# Designing a minibinder for a YjgF-like protein

The target is a YjgF-like protein from Eurotiales, and the sequence shown may be a single domain of it.

Target sequence: MFPIPSYSRPGRGQHFQEAYGFAEACIAGDRMEIAGQTGMSPTSTEVPPTLEEEVAQAFTNINEVILYTLEKAKPDLRASVKTGWDRVVKMRTYHVQLPQTREKIINLMVENVKKWCPDHQPTWTMLGIEALPFEGQNLEIEVDVFLG

Starting sequence of the 93-residue binder: GKFVSPEEIVELVRREEGEELAELARELLNLKDDIEELEPGTFQANLYSFGVDQILNELQDAIEAGDEERIREIRKSMERLAAQARRYRERIQ

Backbone model:
């Protein structure tokens, strides 16, 4: 029996794995499961001061987790993609204060999906939620990634 | 290199980058300690402790590499983290 392969980027990812027991990514068969990604700075835990920057950073963080994991586990596939978003099939997005921010956040999300996924369209579930675990956090994005 | 005391980090920053950035580094260290004292061992306190330690380690690395552009970016992140931590500390008293 082999353990399920898991991957966490150095810094925040490995810290959370050691401290809280979850990995940033796991690979099971032809699927990569990604822990929800925030818009936090890659070098620390601060949240960008604008929603525009927070959304953009979250999409970038997802790209970086996917690419890191592909580099370690599937280097041929890593070499064949332009971004990690090229292999995303499903996104689930979670937003605080959705009734108050609906039009703005939908526009920002659509802008970023179109930017990162110009050649394919992932499926999408968007939910408003009461709170997220990090102080000052306004969104979290989790994605399903196909490796086949 | 990979571990130094808070006093050593602040003095390194003061020596290499000046008083203003050293004061910001000191403020971050004080903020994480204040939050830990106000709510010991909570998820939020642990987040601020990790975030402050990580950004100061990144700053030390950038200083040692002489990477002025990276230092400038880290300063912006430090200012954002400090502002966020100040607001949180006020909220929890």
């Amino acid at each position: 029996m082999f353990p399920i392969p898991s991957y966490s980027r150095p810094g925040r990812g490995q810290h959370f794995q050691e401290a809280y027991g979850f990995a940033e990514a796991c690979i099971a068969g032809d699927r990569m499961e990604i822990a929800g990604q925030t818009g936090m700075s890659p070098t620390s835990t601060e949240v960008p001061p604008t929603l525009e920057e927070e959304v953009a950073q979250a999409f970038t963080n997802i790209n970086e987790v996917i690419l890191y994991t592909l580099e370690k586990a599937k280097p041929d596939l890593r070499a064949s993609v332009k971004t990690g978003w090229d292999r995303v099939v499903k996104m689930r997005t979670y937003h605080v204060q959705l009734p108050q921010t609906r039009e703005k956040i939908i526009n920002l999300m659509v802008e970023n999906v179109k930017k990162w996924c110009p050649d394919h369209q992932p499926t999408w579930t968007m939910l408003g939620i009461e709170a997220l675990p990090f102080e000052g956090q306004n969104l979290e994005i989790e994605v399903d990634v196909f490796l086949g | 290199g990979k571990f130094v005391s808070p006093e050593e980090i602040v003095e390194l920053v003061r020596r290499e980058e000046g008083e203003e950035l050293a004061e910001l580094a000191r403020e971050l260290l004080n903020l994480k300690d204040d939050i830990e004292e106000l709510e010991p061992g909570t998820f939020q306190a642990n987040l601020y402790s990790f975030g402050v330690d990580q950004i100061l380690n990144e700053l030390q690395d950038a200083i040692e590499a002489g990477d002025e552009e990276r230092i400038r970016e880290i300063r912006k992140s430090m200012e954002r983290l400090a502002a966020q931590a100040r607001r949180y500390r006020e909220r929890i008293q």

The site combines target helix residues, including Arg12, His15, Phe16 and Tyr20, with loops around Thr43 to Pro49 and Pro133 to Glu135. The binder faces it with helices 3 and 4. All structures and binding outcomes here are computed, not measured. Each design makes one edit to the best design so far and is compared with it.

## Helices 3 and 4 across the site

Is the p.Asn46Ile variant predicted to hold the target more tightly?

Result: Seemingly not; its grip loosens greatly. The binder's Asn46, in helix 3, only grazes target Tyr20, and the isoleucine variant has no reliable modelled pose. The position may need a polar side chain, but that faint contact does not explain so large a loss.

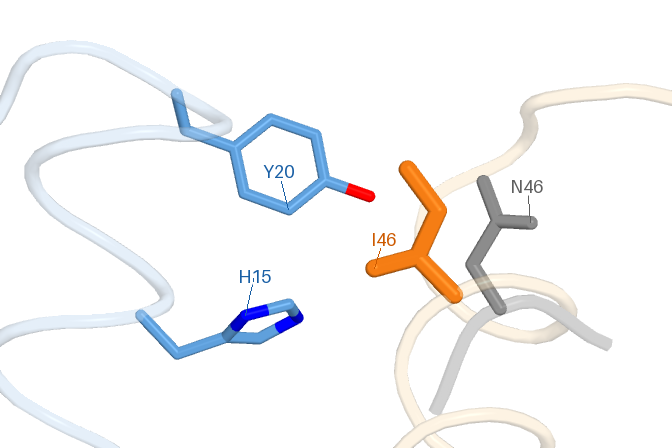
The p.Asn46Ile edit near target His15 and Tyr20, with the old side chain gray, the new one orange and target residues blue. These views use one predicted model apiece and draw its polar contacts as dashes; the description keeps to bonds found in a majority of the models.

Say we engineer p.Gln84Tyr into helix 4. Is the prediction a gain, a loss or no real change in binding?

Result: No real change. The binder's Gln84 hydrogen-bonds to the backbone of target Val47 and Glu135. Tyrosine keeps the Glu135 bond and rests against Glu46, Val47 and Glu135. Elsewhere, binder Leu47 and Phe50 gain packing while Gln44 and Ser77 give up hydrogen bonds, so the changes may cancel.

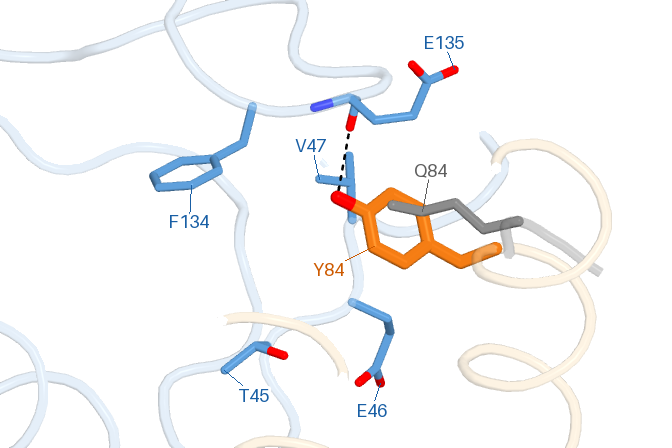
The p.Gln84Tyr edit beside target Glu46, Val47 and Glu135.

Does the p.Phe43Val variant show enhanced predicted affinity?

Result: No, comparable. In helix 3, the binder's Phe43 lies against target Tyr20, Pro133 and Phe134. Valine reaches only Tyr20, yet this smaller hydrophobic group appears to suffice.

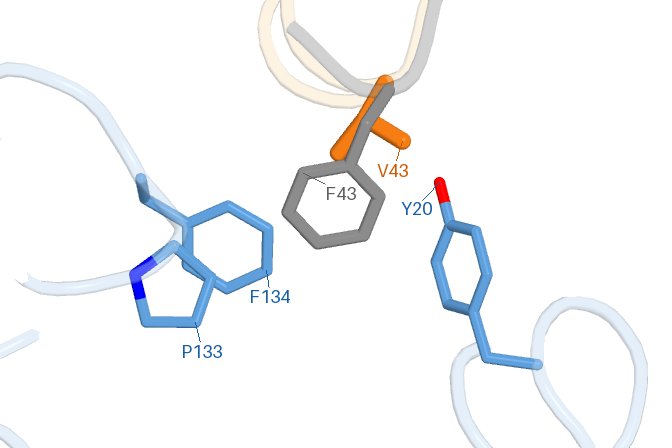
The p.Phe43Val edit beside target Tyr20, Pro133 and Phe134.

Is the p.Gln84Trp variant expected to grip more tightly?

Result: Seemingly not; its grip stays similar. Tryptophan retains the bond to the backbone of target Glu135 and leans on Phe134 and Glu135, but loses the Val47 bond. As with tyrosine, ring packing appears to replace hydrogen bonding without net benefit.

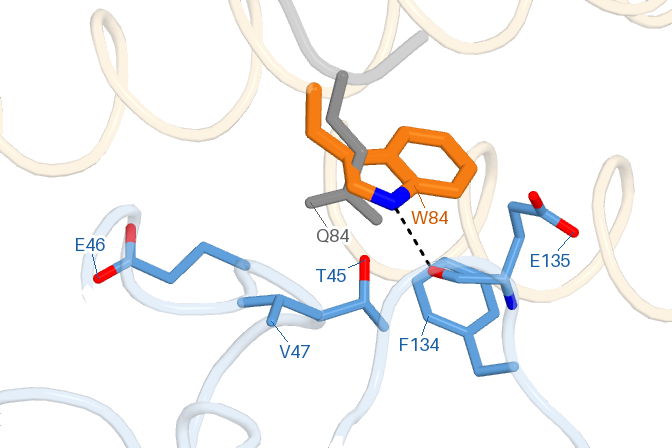
The p.Gln84Trp edit beside target Val47, Phe134 and Glu135.

Say we introduce p.Leu81Ile in helix 4. Gain, loss or no real change in predicted binding?

Result: No real change. Both isomers sit against target Glu46, which suggests that branching matters little here. New contacts from binder Phe43, Asn46 and Phe50, to target Phe16, His15 and Gly11 respectively, bring no clear advantage. The starting sequence remains the best design so far.

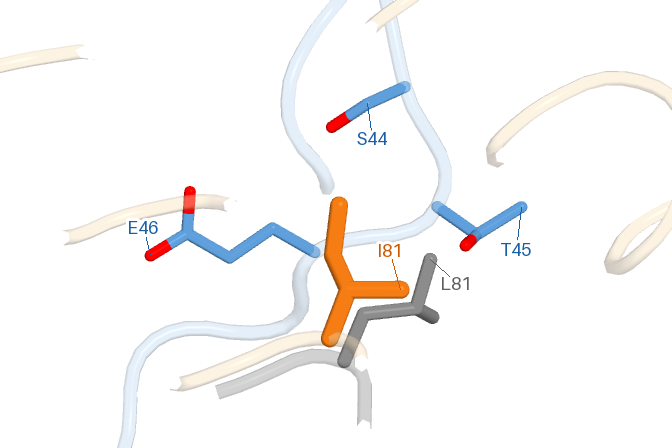
The p.Leu81Ile edit beside target Ser44, Thr45 and Glu46.

## Helix 3 along His15 and the Ser44 loop

Does the p.Phe50Ala variant show enhanced computed affinity?

Result: No, diminished. The ring of binder Phe50 spans target Arg12, His15 and Thr45, and the alanine variant cannot be placed with confidence. A methyl group is probably too short to bridge the target's helix and loop.

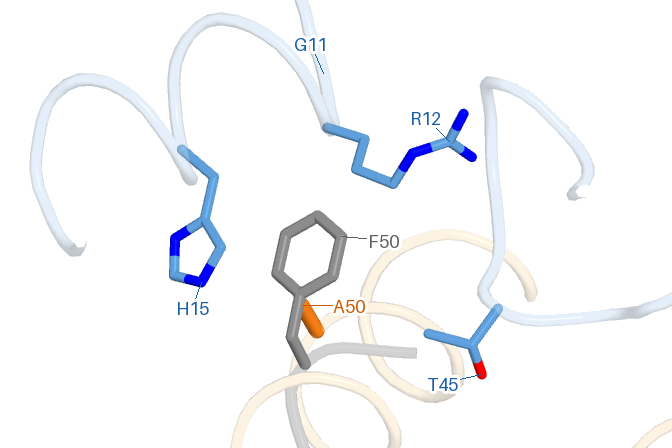
The p.Phe50Ala edit beside target Arg12, His15 and Thr45.

Is the p.Gln54Arg variant modelled as holding on more tightly?

Result: Seemingly not; its grip stays similar. Binder Gln54 just brushes target Thr43. The longer arginine contacts Gly11 and Thr43 and hydrogen-bonds to the Thr43 backbone. The cost of fixing such a flexible side chain in place may offset these additions.

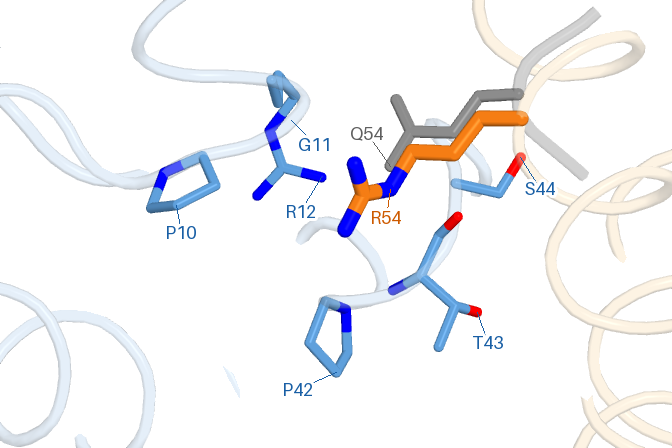
The p.Gln54Arg edit near target Gly11 and Thr43.

Say we build in p.Gly51Trp. Is a gain, a loss or no real change in binding expected?

Result: Loss. The binder's Gly51 makes a backbone hydrogen bond to target Ser44, and with tryptophan no dependable pose emerges. Having no side chain probably lets helix 3 approach the loop closely, whereas a bulky indole would push it away.

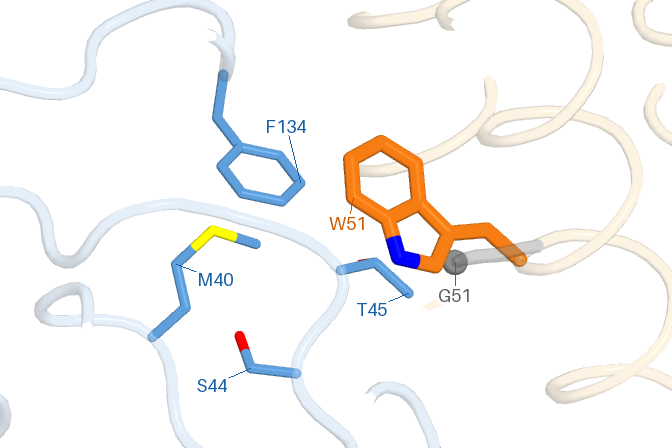
The p.Gly51Trp edit near target Met40, Ser44, Thr45 and Phe134.

Is affinity predicted to be enhanced in the p.Ile55His variant?

Result: No, diminished. Binder Ile55 rests on target Ser44, while the histidine variant's placement is uncertain. A flat, polar ring may fit this spot less well than an aliphatic side chain.

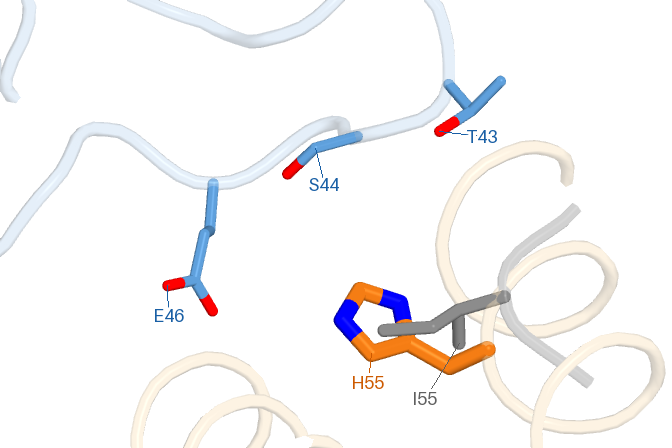
The p.Ile55His edit beside target Thr43, Ser44 and Glu46.

Does the p.Ile55Leu variant hold on more tightly in the prediction?

Result: Seemingly yes. Leucine keeps the contact with target Ser44. Binder Glu58 now meets target Thr43, although binder Gln84 loses its bond to the Glu135 backbone. Leucine favors helices more than isoleucine does and may seat this stretch better, though the contacts alone do not settle the cause. The edit is carried forward in the best design so far.

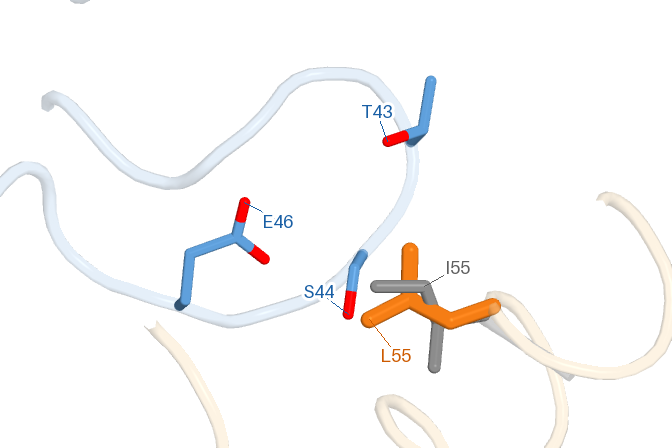
The p.Ile55Leu edit beside target Thr43, Ser44 and Glu46.

Say we add p.Phe50Val. Gain, loss or no real change in modelled binding?

Result: A large loss. No trustworthy pose replaces the one in which binder Phe50 covers target Arg12, His15 and Thr45. Valine is hydrophobic but short and flat-ring contacts are beyond it, so hydrophobicity alone seems insufficient here.

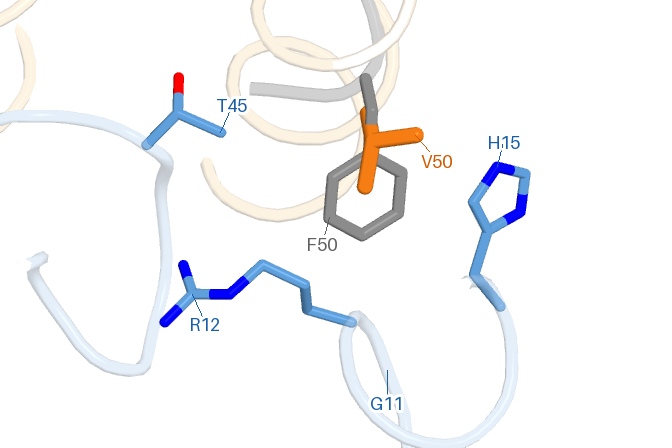
The p.Phe50Val edit beside target Arg12, His15 and Thr45.

## Helix 3 from the Phe134 patch to Thr43

Does the p.Phe43Ala variant show enhanced predicted affinity over the best design so far?

Result: No, diminished. Alanine keeps target Tyr20 but lets go of Pro133 and Phe134. Binder Gln44, Tyr48 and Glu58 also lose contacts, while Asn46 and Leu47 gain some. Valine, tested before Leu55 was in place, likewise touches only Tyr20 but is tolerated. Alanine may simply offer too little hydrophobic bulk to steady this end of the helix.

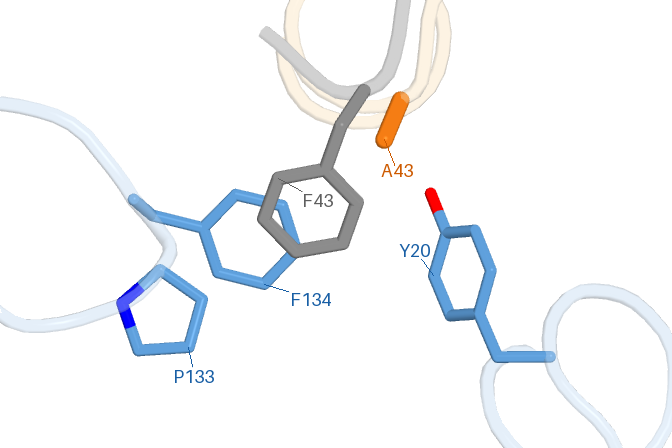
The p.Phe43Ala edit beside target Tyr20, Pro133 and Phe134.

With Leu55 now in the binder, is the p.Phe50Ala variant predicted to grip more tightly?

Result: Seemingly not; its grip loosens greatly. Removing the ring that lies on target Arg12, His15 and Thr45 again leaves the pose unresolved. Leu55 does not appear to compensate.

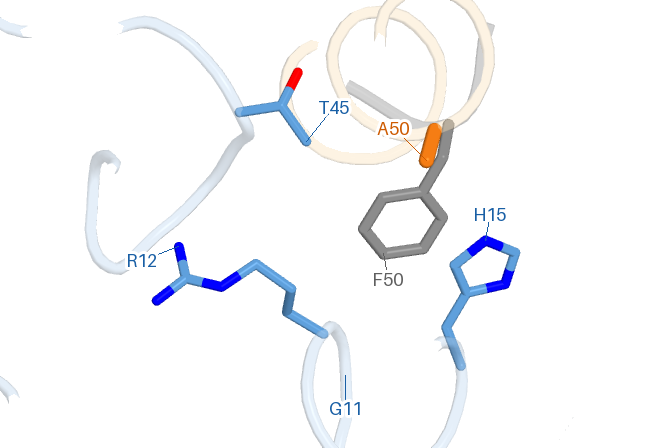
The p.Phe50Ala variant laid onto the earlier design's pose, beside target Arg12, His15 and Thr45.

Say we engineer in p.Leu47Met. Is the computed effect on binding a gain, a loss or no real change?

Result: Gain. Binder Leu47 nestles against target Phe16 and Phe134 and makes a backbone hydrogen bond to Thr45. Methionine keeps all this and adds packing with Met40 and Thr45, while binder Gln84 recovers its bond to the Glu135 backbone. The longer, unbranched chain probably fills this largely hydrophobic pocket more fully. Met47 joins Leu55 in the best design so far.

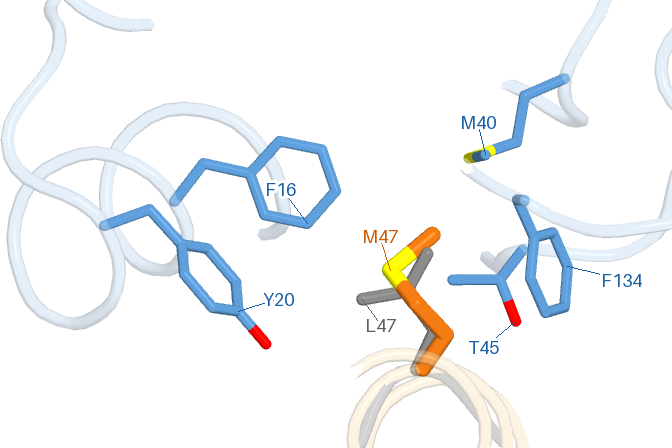
The p.Leu47Met edit among target Phe16, Met40, Thr45 and Phe134.

Is the expected affinity of the p.Glu58Gln variant enhanced?

Result: No, comparable. In the best design so far, binder Glu58 has no persistent contact with the target. Glutamine's amide can donate a hydrogen bond, and it bonds to the backbone of target Thr43. Binder Gln84 meanwhile loses its Glu135 bond, perhaps evening things out.

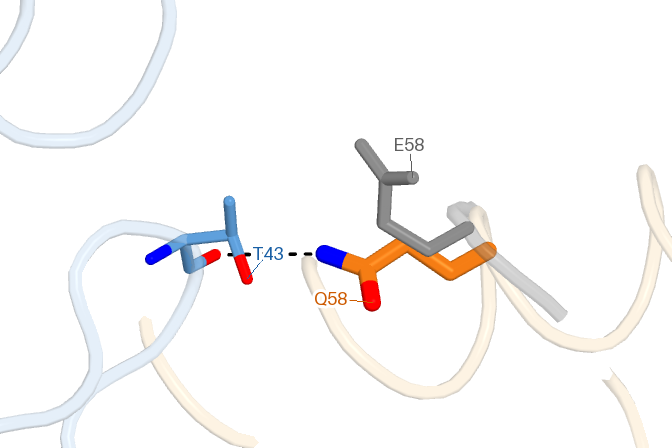
The p.Glu58Gln edit beside target Thr43.

Is the p.Phe50Trp variant predicted to hold the target more tightly?

Result: Seemingly yes. By this stage, binder Phe50 rests only on target Arg12 and His15. Tryptophan keeps both and extends to Gly11, Ser44 and Thr45. Together with the alanine and valine losses, this suggests that a broad aromatic face is needed to span the helix and loop. The edit is kept.

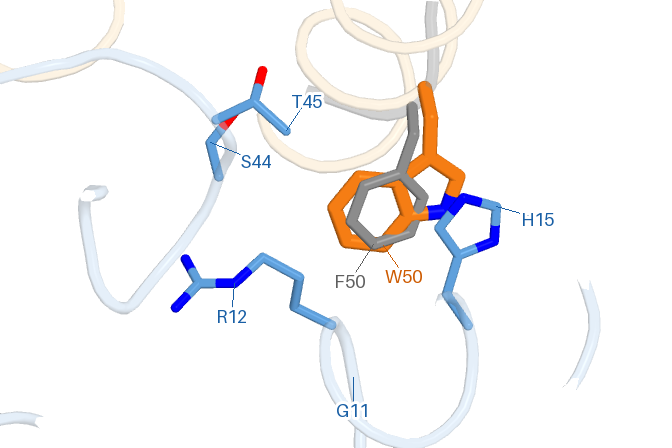
The p.Phe50Trp edit among target Gly11, Arg12, His15, Ser44 and Thr45.

## The whole interface

The best design overall combines p.Leu47Met, p.Phe50Trp and p.Ile55Leu. It is predicted to bind far better than the starting design, and its interface is modelled with confidence.

Final sequence: GKFVSPEEIVELVRREEGEELAELARELLNLKDDIEELEPGTFQANMYSWGVDQLLNELQDAIEAGDEERIREIRKSMERLAAQARRYRERIQ

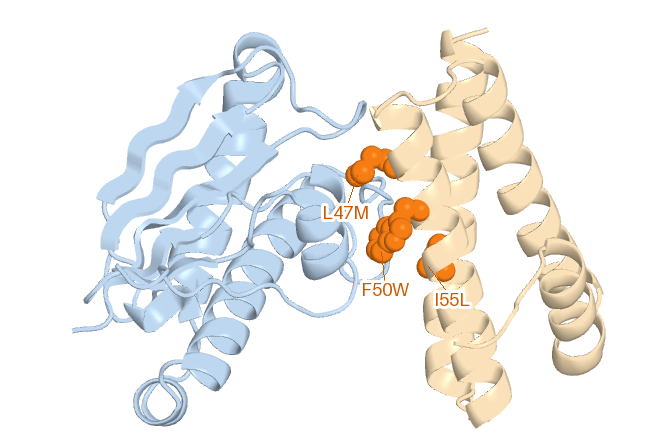
The whole final complex, with the target pale blue, the binder pale orange and the side chains that differ from the start as orange spheres.

## What this target wants from a binder

The predictions favor a closely fitted helix 3. Binder position 50 does best with a large aromatic, tryptophan, across target Arg12, His15 and the Ser44 loop. Position 47 favors flexible, hydrophobic methionine among target Phe16, Met40 and Phe134. Position 55 favors leucine against target Thr43 and Ser44, and position 43 appears to need some hydrophobic bulk by Tyr20, from phenylalanine or valine. Binder Gly51 and Asn46 are best retained.

Polar contacts complete the modelled interface. Binder Gln44 and Gln84 hydrogen-bond to the target's loop backbones, and binder Ser77 to target Glu46. Binder Arg80 and Arg91 form salt bridges with target Glu53 and Glu135 respectively. Of these positions only 84 is varied, and aromatics there bring no predicted gain. Neither do the edits at 54, 58 and 81, so an extra contact does not by itself make a better design.

The predictions argue against small side chains at binder position 50, alanine at 43, isoleucine at 46, a bulky tryptophan at 51 and histidine at 55.